How do you grip a helical surface where oily side chains lie right beside charged ones? That is the problem posed by this site on histone H1: a partner has to cover the hydrophobic groups without leaving buried charges unpaired.

Here is our target: MNKFSSVKDLVMSLESDFEKFYEKGNSAAGTRVRKGMQDLKNLAQDLRKEVQDMKNNAAGGSEETAKAGAKKSTTKAKK

We start from this 78-residue minibinder: SSEEEIEREVKRFVRRLERALESGDKEEALEIILEGLYDQAEEIEESEDEEYYMRKLLKYIRAALPFLNKIEALEASD

In silico complex, binder last:
Amino acid sequence: MNKFSSVKDLVMSLESDFEKFYEKGNSAAGTRVRKGMQDLKNLAQDLRKEVQDMKNNAAGGSEETAKAGAKKSTTKAKK
Amino acid sequence: SSEEEIEREVKRFVRRLERALESGDKEEALEIILEGLYDQAEEIEESEDEEYYMRKLLKYIRAALPFLNKIEALEASD
């Protein structure tokens, strides 16, 4: 399954559970919203780790030592 | 008001997504969505105003769904 479809399915399920929780007062839907939020955080962390691993491999590992010494002040605001 | 602030944040989120898809960068668009949703989900767990952040997250979710549909359609046409 590709990552775009996985994210879409999860977000659609979350939206549906939010709607049931707010519009119908469904407490079971509220529990599913909380689980879905955890699933979202896990999925986002997995994808961020995958991208970081790809950058490390492409850089041949030398960027790793530079990143370890660098401050976390860089925000990528450039286009 | 706090409602106006939410609307401005969601609008900025949407504008970032629009720019990513205009450049054809589906992975950048996905990353923007995940980052935006992740940040709101984290605030829900850490804030005493849980209901405020839950409503904010729902607005982000609803704003993101059209872009996820567009990304999936672009993927299928490629």
């Amino acid at each position: 399954m590709n990552k775009f479809s996985s994210v879409k399915d999860l977000v659609m399920s979350l939206e549906s559970d939010f709607e049931k929780f707010y519009e119908k007062g469904n407490s079971a839907a509220g529990t599913r919203v909380r689980k879905g939020m955890q699933d979202l955080k896990n999925l986002a962390q997995d994808l961020r780790k995958e991208v970081q691993d790809m950058k490390n491999n492409a850089a041949g590992g030398s960027e790793e030592t530079a990143k370890a010494g660098a401050k976390k002040s860089t925000t990528k605001a450039k286009k | 008001s706090s409602e106006e602030e939410i609307e401005r944040e969601v609008k900025r989120f949407v504008r970032r997504l629009e720019r990513a898809l205009e450049s054809g960068d589906k992975e950048e668009a996905l990353e923007i969505i995940l980052e935006g949703l992740y940040d709101q989900a984290e605030e829900i767990e850490e804030s005493e105003d849980e209901e405020y952040y839950m409503r904010k997250l729902l607005k982000y979710i609803r704003a993101a769904l059209p872009f996820l549909n567009k990304i999936e359609a672009l993927e299928a046409s490629d």

Its second and third helices face the target. Every structure and outcome here is computed, not measured. Each mutant is built on the best design so far, the current lead, and compared with it.

## Mutant 1

Against the starting design, E31L/Y38I computes as flat for binding, so we keep the original. Binder Leu31 finds target Arg48 and Val51, while Ile38 gives up the tyrosine's hydrogen bond to target Gln45 and its contact with Lys41. Gain and loss may cancel.

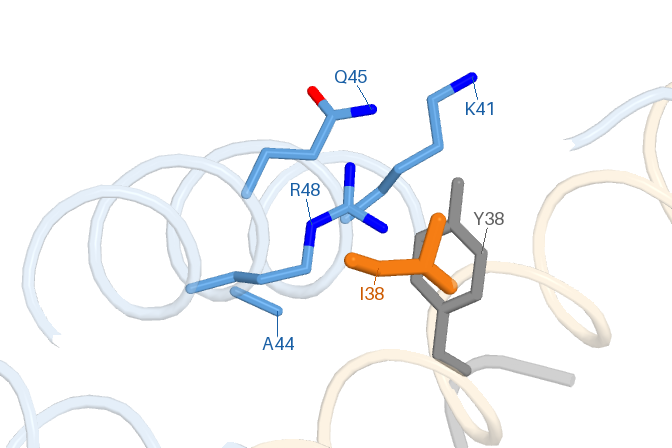
Y38I, old side chain gray and new orange, beside target Lys41, Ala44 and Gln45 in blue. Only one of the repeated predictions is pictured each time, with dashes for its possible hydrogen bonds; the text counts only contacts that most of the models share.

## Mutant 2

If we make I44M/L58I/E72D, the binder is predicted to bind less strongly. Its Met44 still meets target Met37, but Ile58 loses target Tyr22, and Asp72 keeps the salt bridge to target Lys8 without the hydrogen bond to Ser5. Either loss could matter.

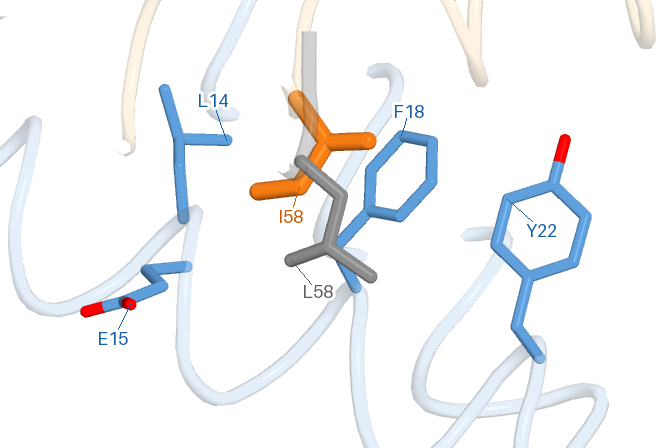
L58I near target Glu15, Phe18 and Tyr22.

## Mutant 3

Under L57I/L68F, predicted affinity holds steady. Binder Ile57 touches target Phe18 and Met37, just as leucine does, and Phe68 adds target Phe4. These hydrophobic swaps seem tolerated, but we keep neither.

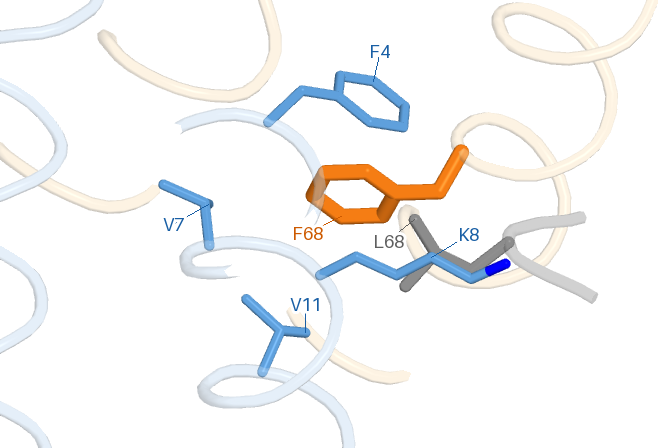
L68F among target Phe4, Val7, Lys8 and Val11.

## Mutant 4

Computed against the current lead, E50G/L57T/L68D is negative for binding. The binder shifts, and its Gly50 cannot form the salt bridge to target Arg34. Binder Thr57 keeps its neighbours, while Asp68 pairs with target Lys8 but leaves Val7 and Val11, probably a poor trade.

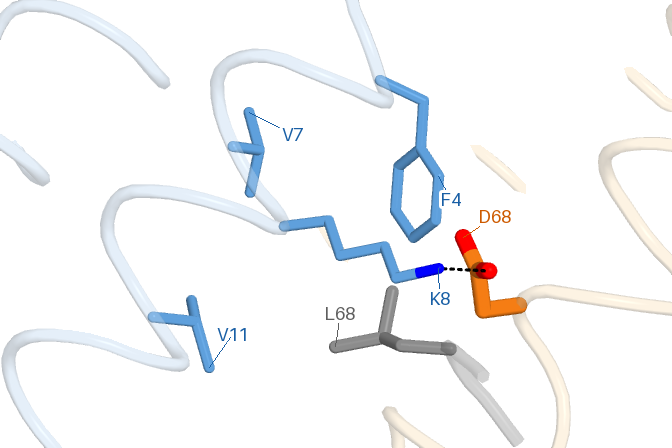
L68D with target Phe4, Val7, Lys8 and Val11.

## Mutant 5

Given L34W/E50T/E75Y, the binder is expected to bind far less strongly. Its Trp34 exchanges target Ala44 for Arg48, Thr50 loses target Arg34, and Tyr75 moves from target Phe4 to Met1. The binder sits differently, perhaps to accommodate the tryptophan.

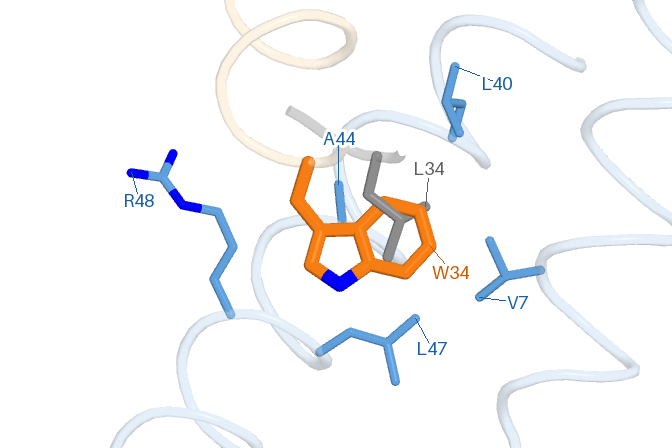
L34W beside target Val7, Ala44, Leu47 and Arg48.

## Mutant 6

With E42Q/E75L, modelled affinity stays about level, and the lead stands. Binder position 42 only grazes target Lys41 either way. Binder Leu75 keeps target Phe4 and adds Met1, a chain end that may be too mobile to offer much.

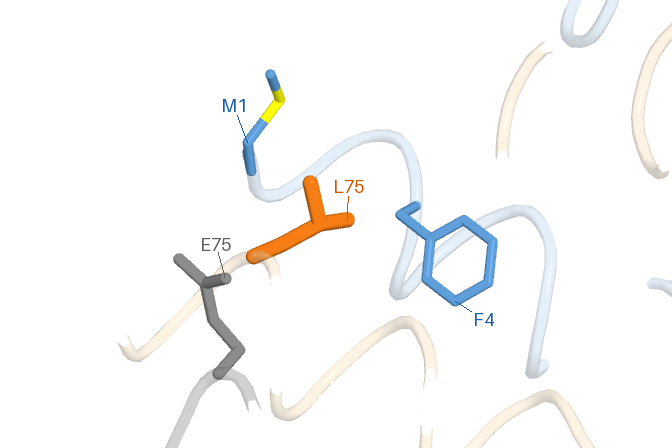
E75L near target Met1 and Phe4, with the old binder overlaid on the new pose.

## Mutant 7

L34F/L57A computes as neutral for binding and is set aside. Binder Phe34 retains the leucine's partners and adds target Arg48 and Val51, while Ala57 keeps target Met37 but loses Phe18. Extra packing on one helix may offset less on the other.

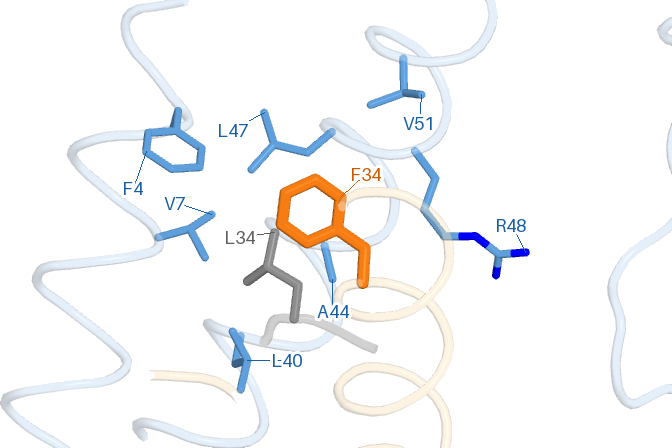
L34F among target Val7, Ala44, Leu47, Arg48 and Val51.

## Mutant 8

Make R55H/R62F, and the prediction is weaker binding. Binder position 55 stays at the fringe of target Tyr22. The likelier cost is at binder position 62, where phenylalanine cannot replace arginine's salt bridge to target Glu15.

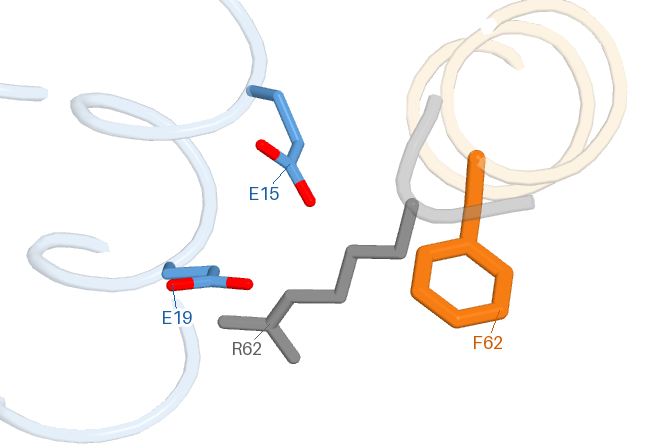
R62F near target Glu15 and Glu19.

## Mutant 9

Under L37N/L65R/N69Q, predicted affinity drops sharply. In the lead, binder Leu37 rests on target Leu40, Leu65 covers target Val11 and Met12, and Asn69 hydrogen-bonds to target Lys8. The mutant cannot be placed reliably, so its contacts are unknown, but polar replacements for those leucines plausibly disrupt the hydrophobic centre.

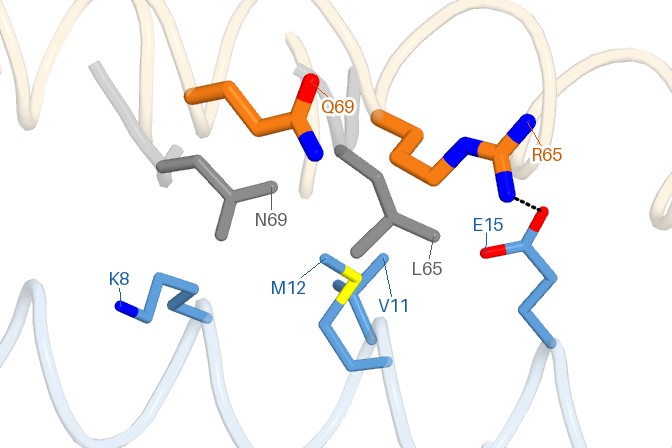
L65R/N69Q with target Lys8, Val11, Met12 and Glu15.

## Mutant 10

Computed against the current lead, E27D/L58Y/E75R is positive for binding, and we carry all three forward. Binder Asp27 trades a salt bridge with target Lys3 for contact with Val51. Binder Tyr58 keeps target Phe18 and Tyr22, and Arg75 keeps target Phe4; a ring and a flat cationic group may suit these aromatic partners. Binder Glu31 also pairs with target Arg48, though it does so in some weaker-ranked mutants too.

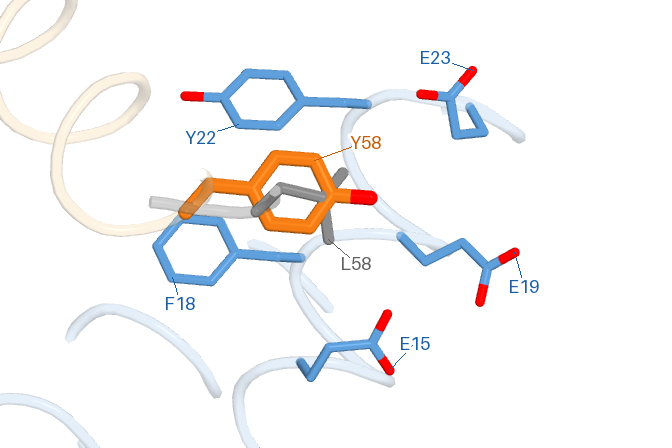
L58Y beside target Phe18, Glu19, Tyr22 and Glu23.

## Mutant 11

If this new lead takes E51M/N69Y/R75M, it is predicted to bind less tightly. Binder Met51 gains target Phe21, Tyr69 swaps the hydrogen bond to target Lys8 for packing against Lys8 and Met12, and Met75 stays on target Phe4. The added hydrophobic contact apparently cannot repay the lost hydrogen bond or charges.

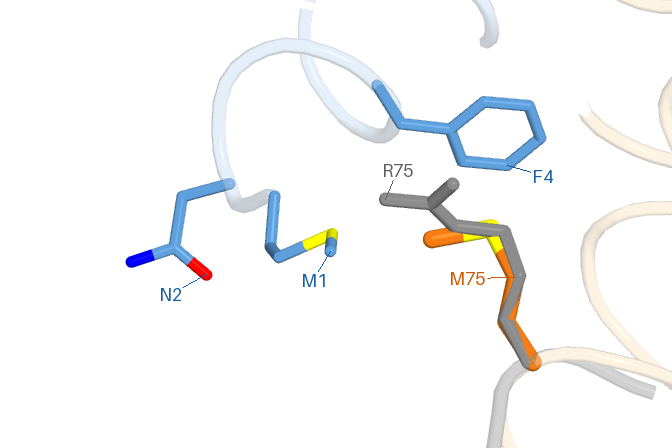
R75M near target Met1, Asn2 and Phe4.

## Mutant 12

Under D27M/L68F, computed affinity goes down. Binder Met27 adds the target's Met54, and Phe68 adds target Val7 and Lys8. However, binder Glu72 and Arg75 lose their packing against target Lys8 and Phe4, respectively. Perhaps the ring, tolerated earlier, crowds its neighbours in this lead.

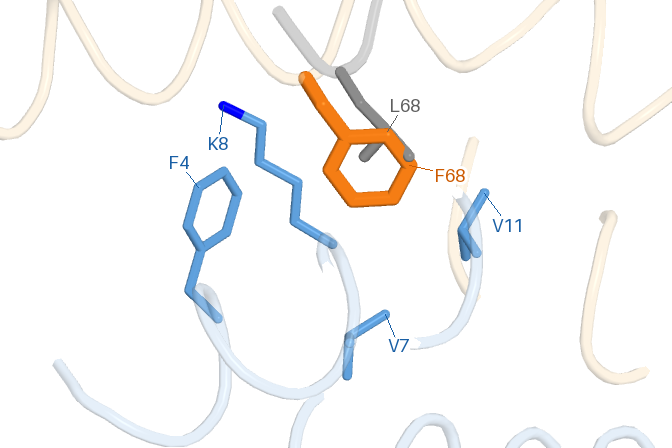
L68F beside target Phe4, Val7, Lys8 and Val11.

## Mutant 13

Relative to the current lead, L30E/A41R computes as unfavorable for binding. Binder Arg41 gains a hydrogen bond to the backbone of target Met37, but Glu30 loses target Leu47, and Glu31 its salt bridge to target Arg48. Charges may sit poorly against these hydrophobic patches.

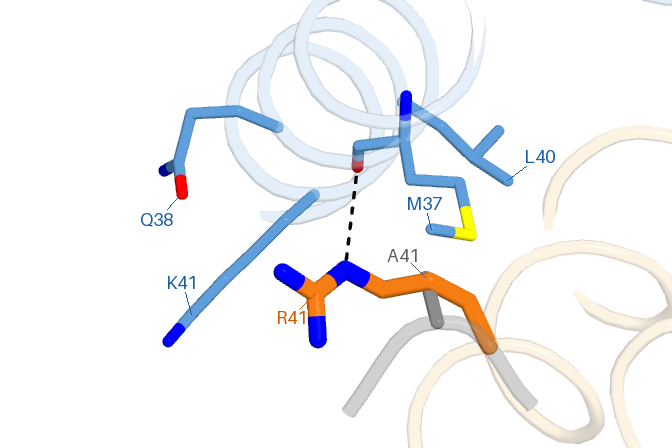
A41R among target Met37, Gln38, Leu40 and Lys41.

## Mutant 14

If we introduce Y38R/E45A/E72A, binding is expected to weaken. The alanines remove salt bridges to target Lys41 and Lys8. Binder Arg38 preserves the hydrogen bond to target Gln45 but approaches target Arg48, where like charges probably repel.

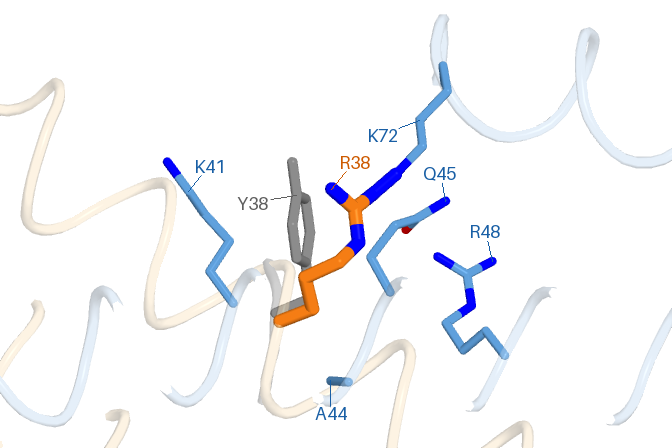
Y38R near target Lys41, Gln45 and Arg48.

## Mutant 15

With Y58L/R75E, predicted affinity falls. Both restored binder residues keep their aromatic partners, but binder Leu30 loses target Leu47, and Leu68 loses target Phe4. This design is the original plus E27D, so the lead's advantage seems to need Tyr58, Arg75 or both.

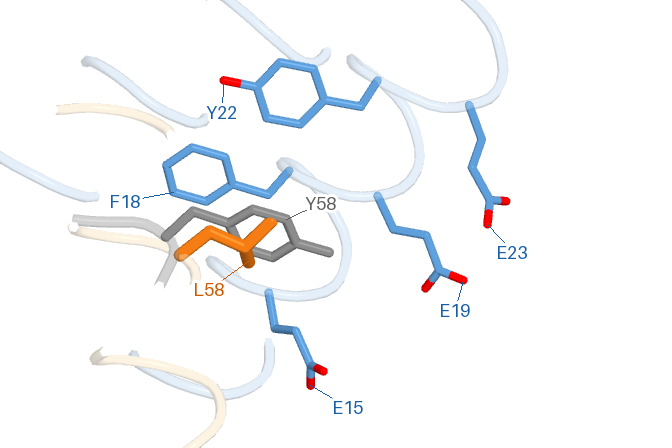
Y58L beside target Phe18, Glu19 and Tyr22.

## Mutant 16

Modelled against the current lead, E28D/E50L is negative for binding. Binder position 28 loses only a glancing contact with target Lys55, whereas Leu50 forfeits the salt bridge to target Arg34. Glycine, threonine and leucine at 50 all accompany setbacks, which implicates that bridge without isolating it.

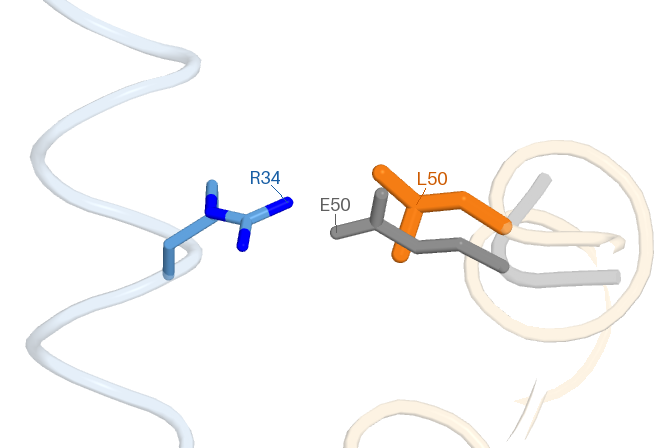
E50L near target Arg34.

## Mutant 17

Give the binder E42R/L57A, and it is predicted to bind more strongly, so both mutations stay. Its Arg42 now lies against target Lys41 despite their like charges, and Ala57 retains target Phe18 and Met37. Nearby, binder Ala41 reaches target Met37, binder Met54 reaches target Arg34, and Tyr58 hydrogen-bonds to target Glu23. Alanine may let the helices settle closer, but it brings no net gain in mutant 7, so we cannot credit it alone.

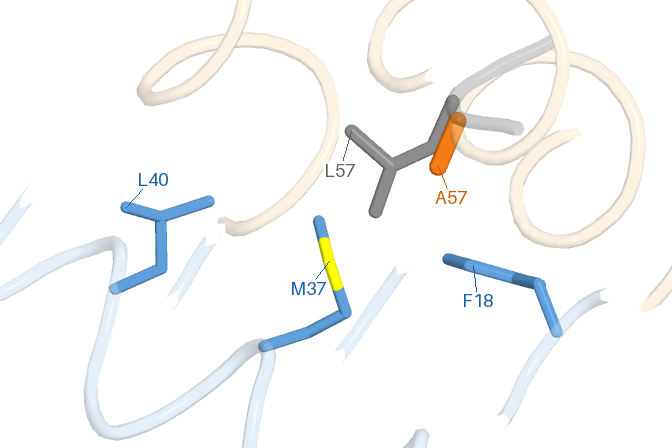
L57A beside target Phe18, Met37 and Leu40.

## What this target wants

The best design carries E27D/E42R/L57A/L58Y/E75R. Its interface is confidently modelled, and it is predicted to bind far better than the starting design.

Here is its sequence: SSEEEIEREVKRFVRRLERALESGDKDEALEIILEGLYDQAREIEESEDEEYYMRKAYKYIRAALPFLNKIEALRASD

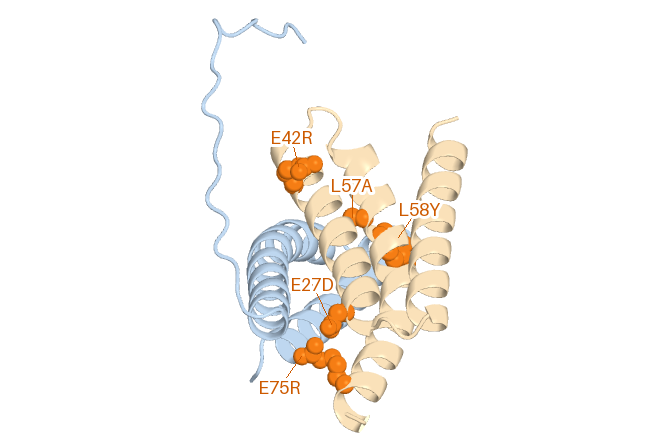
The final complex, target pale blue and binder pale orange, with side chains that differ from the start as orange spheres.

The predictions favor a hydrophobic centre. On the binder's second helix, Leu30, Leu34 and Leu37 cover target Phe4, Leu40, Ala44 and Leu47. On its third, Met54, Ile61, Leu65 and Leu68 cover the target stripe from Val11 to Phe21. In combination with their partner mutations, a small residue at binder position 57 and tyrosine at 58 suit the patch around target Phe18, with arginines at binder positions 42 and 75.

Around that centre, they favor complementary charges: binder glutamates at 31, 45, 50 and 72 facing target Arg48, Lys41, Arg34 and Lys8, and binder Arg62 beside target Glu15.

These mutations come in groups, so individual blame is uncertain. Still, the predictions argue against stripping those charges, making binder positions 30, 37, 65 or 68 polar, or putting tryptophan at 34. Nor do they reliably reward a larger side chain just for touching more of the target.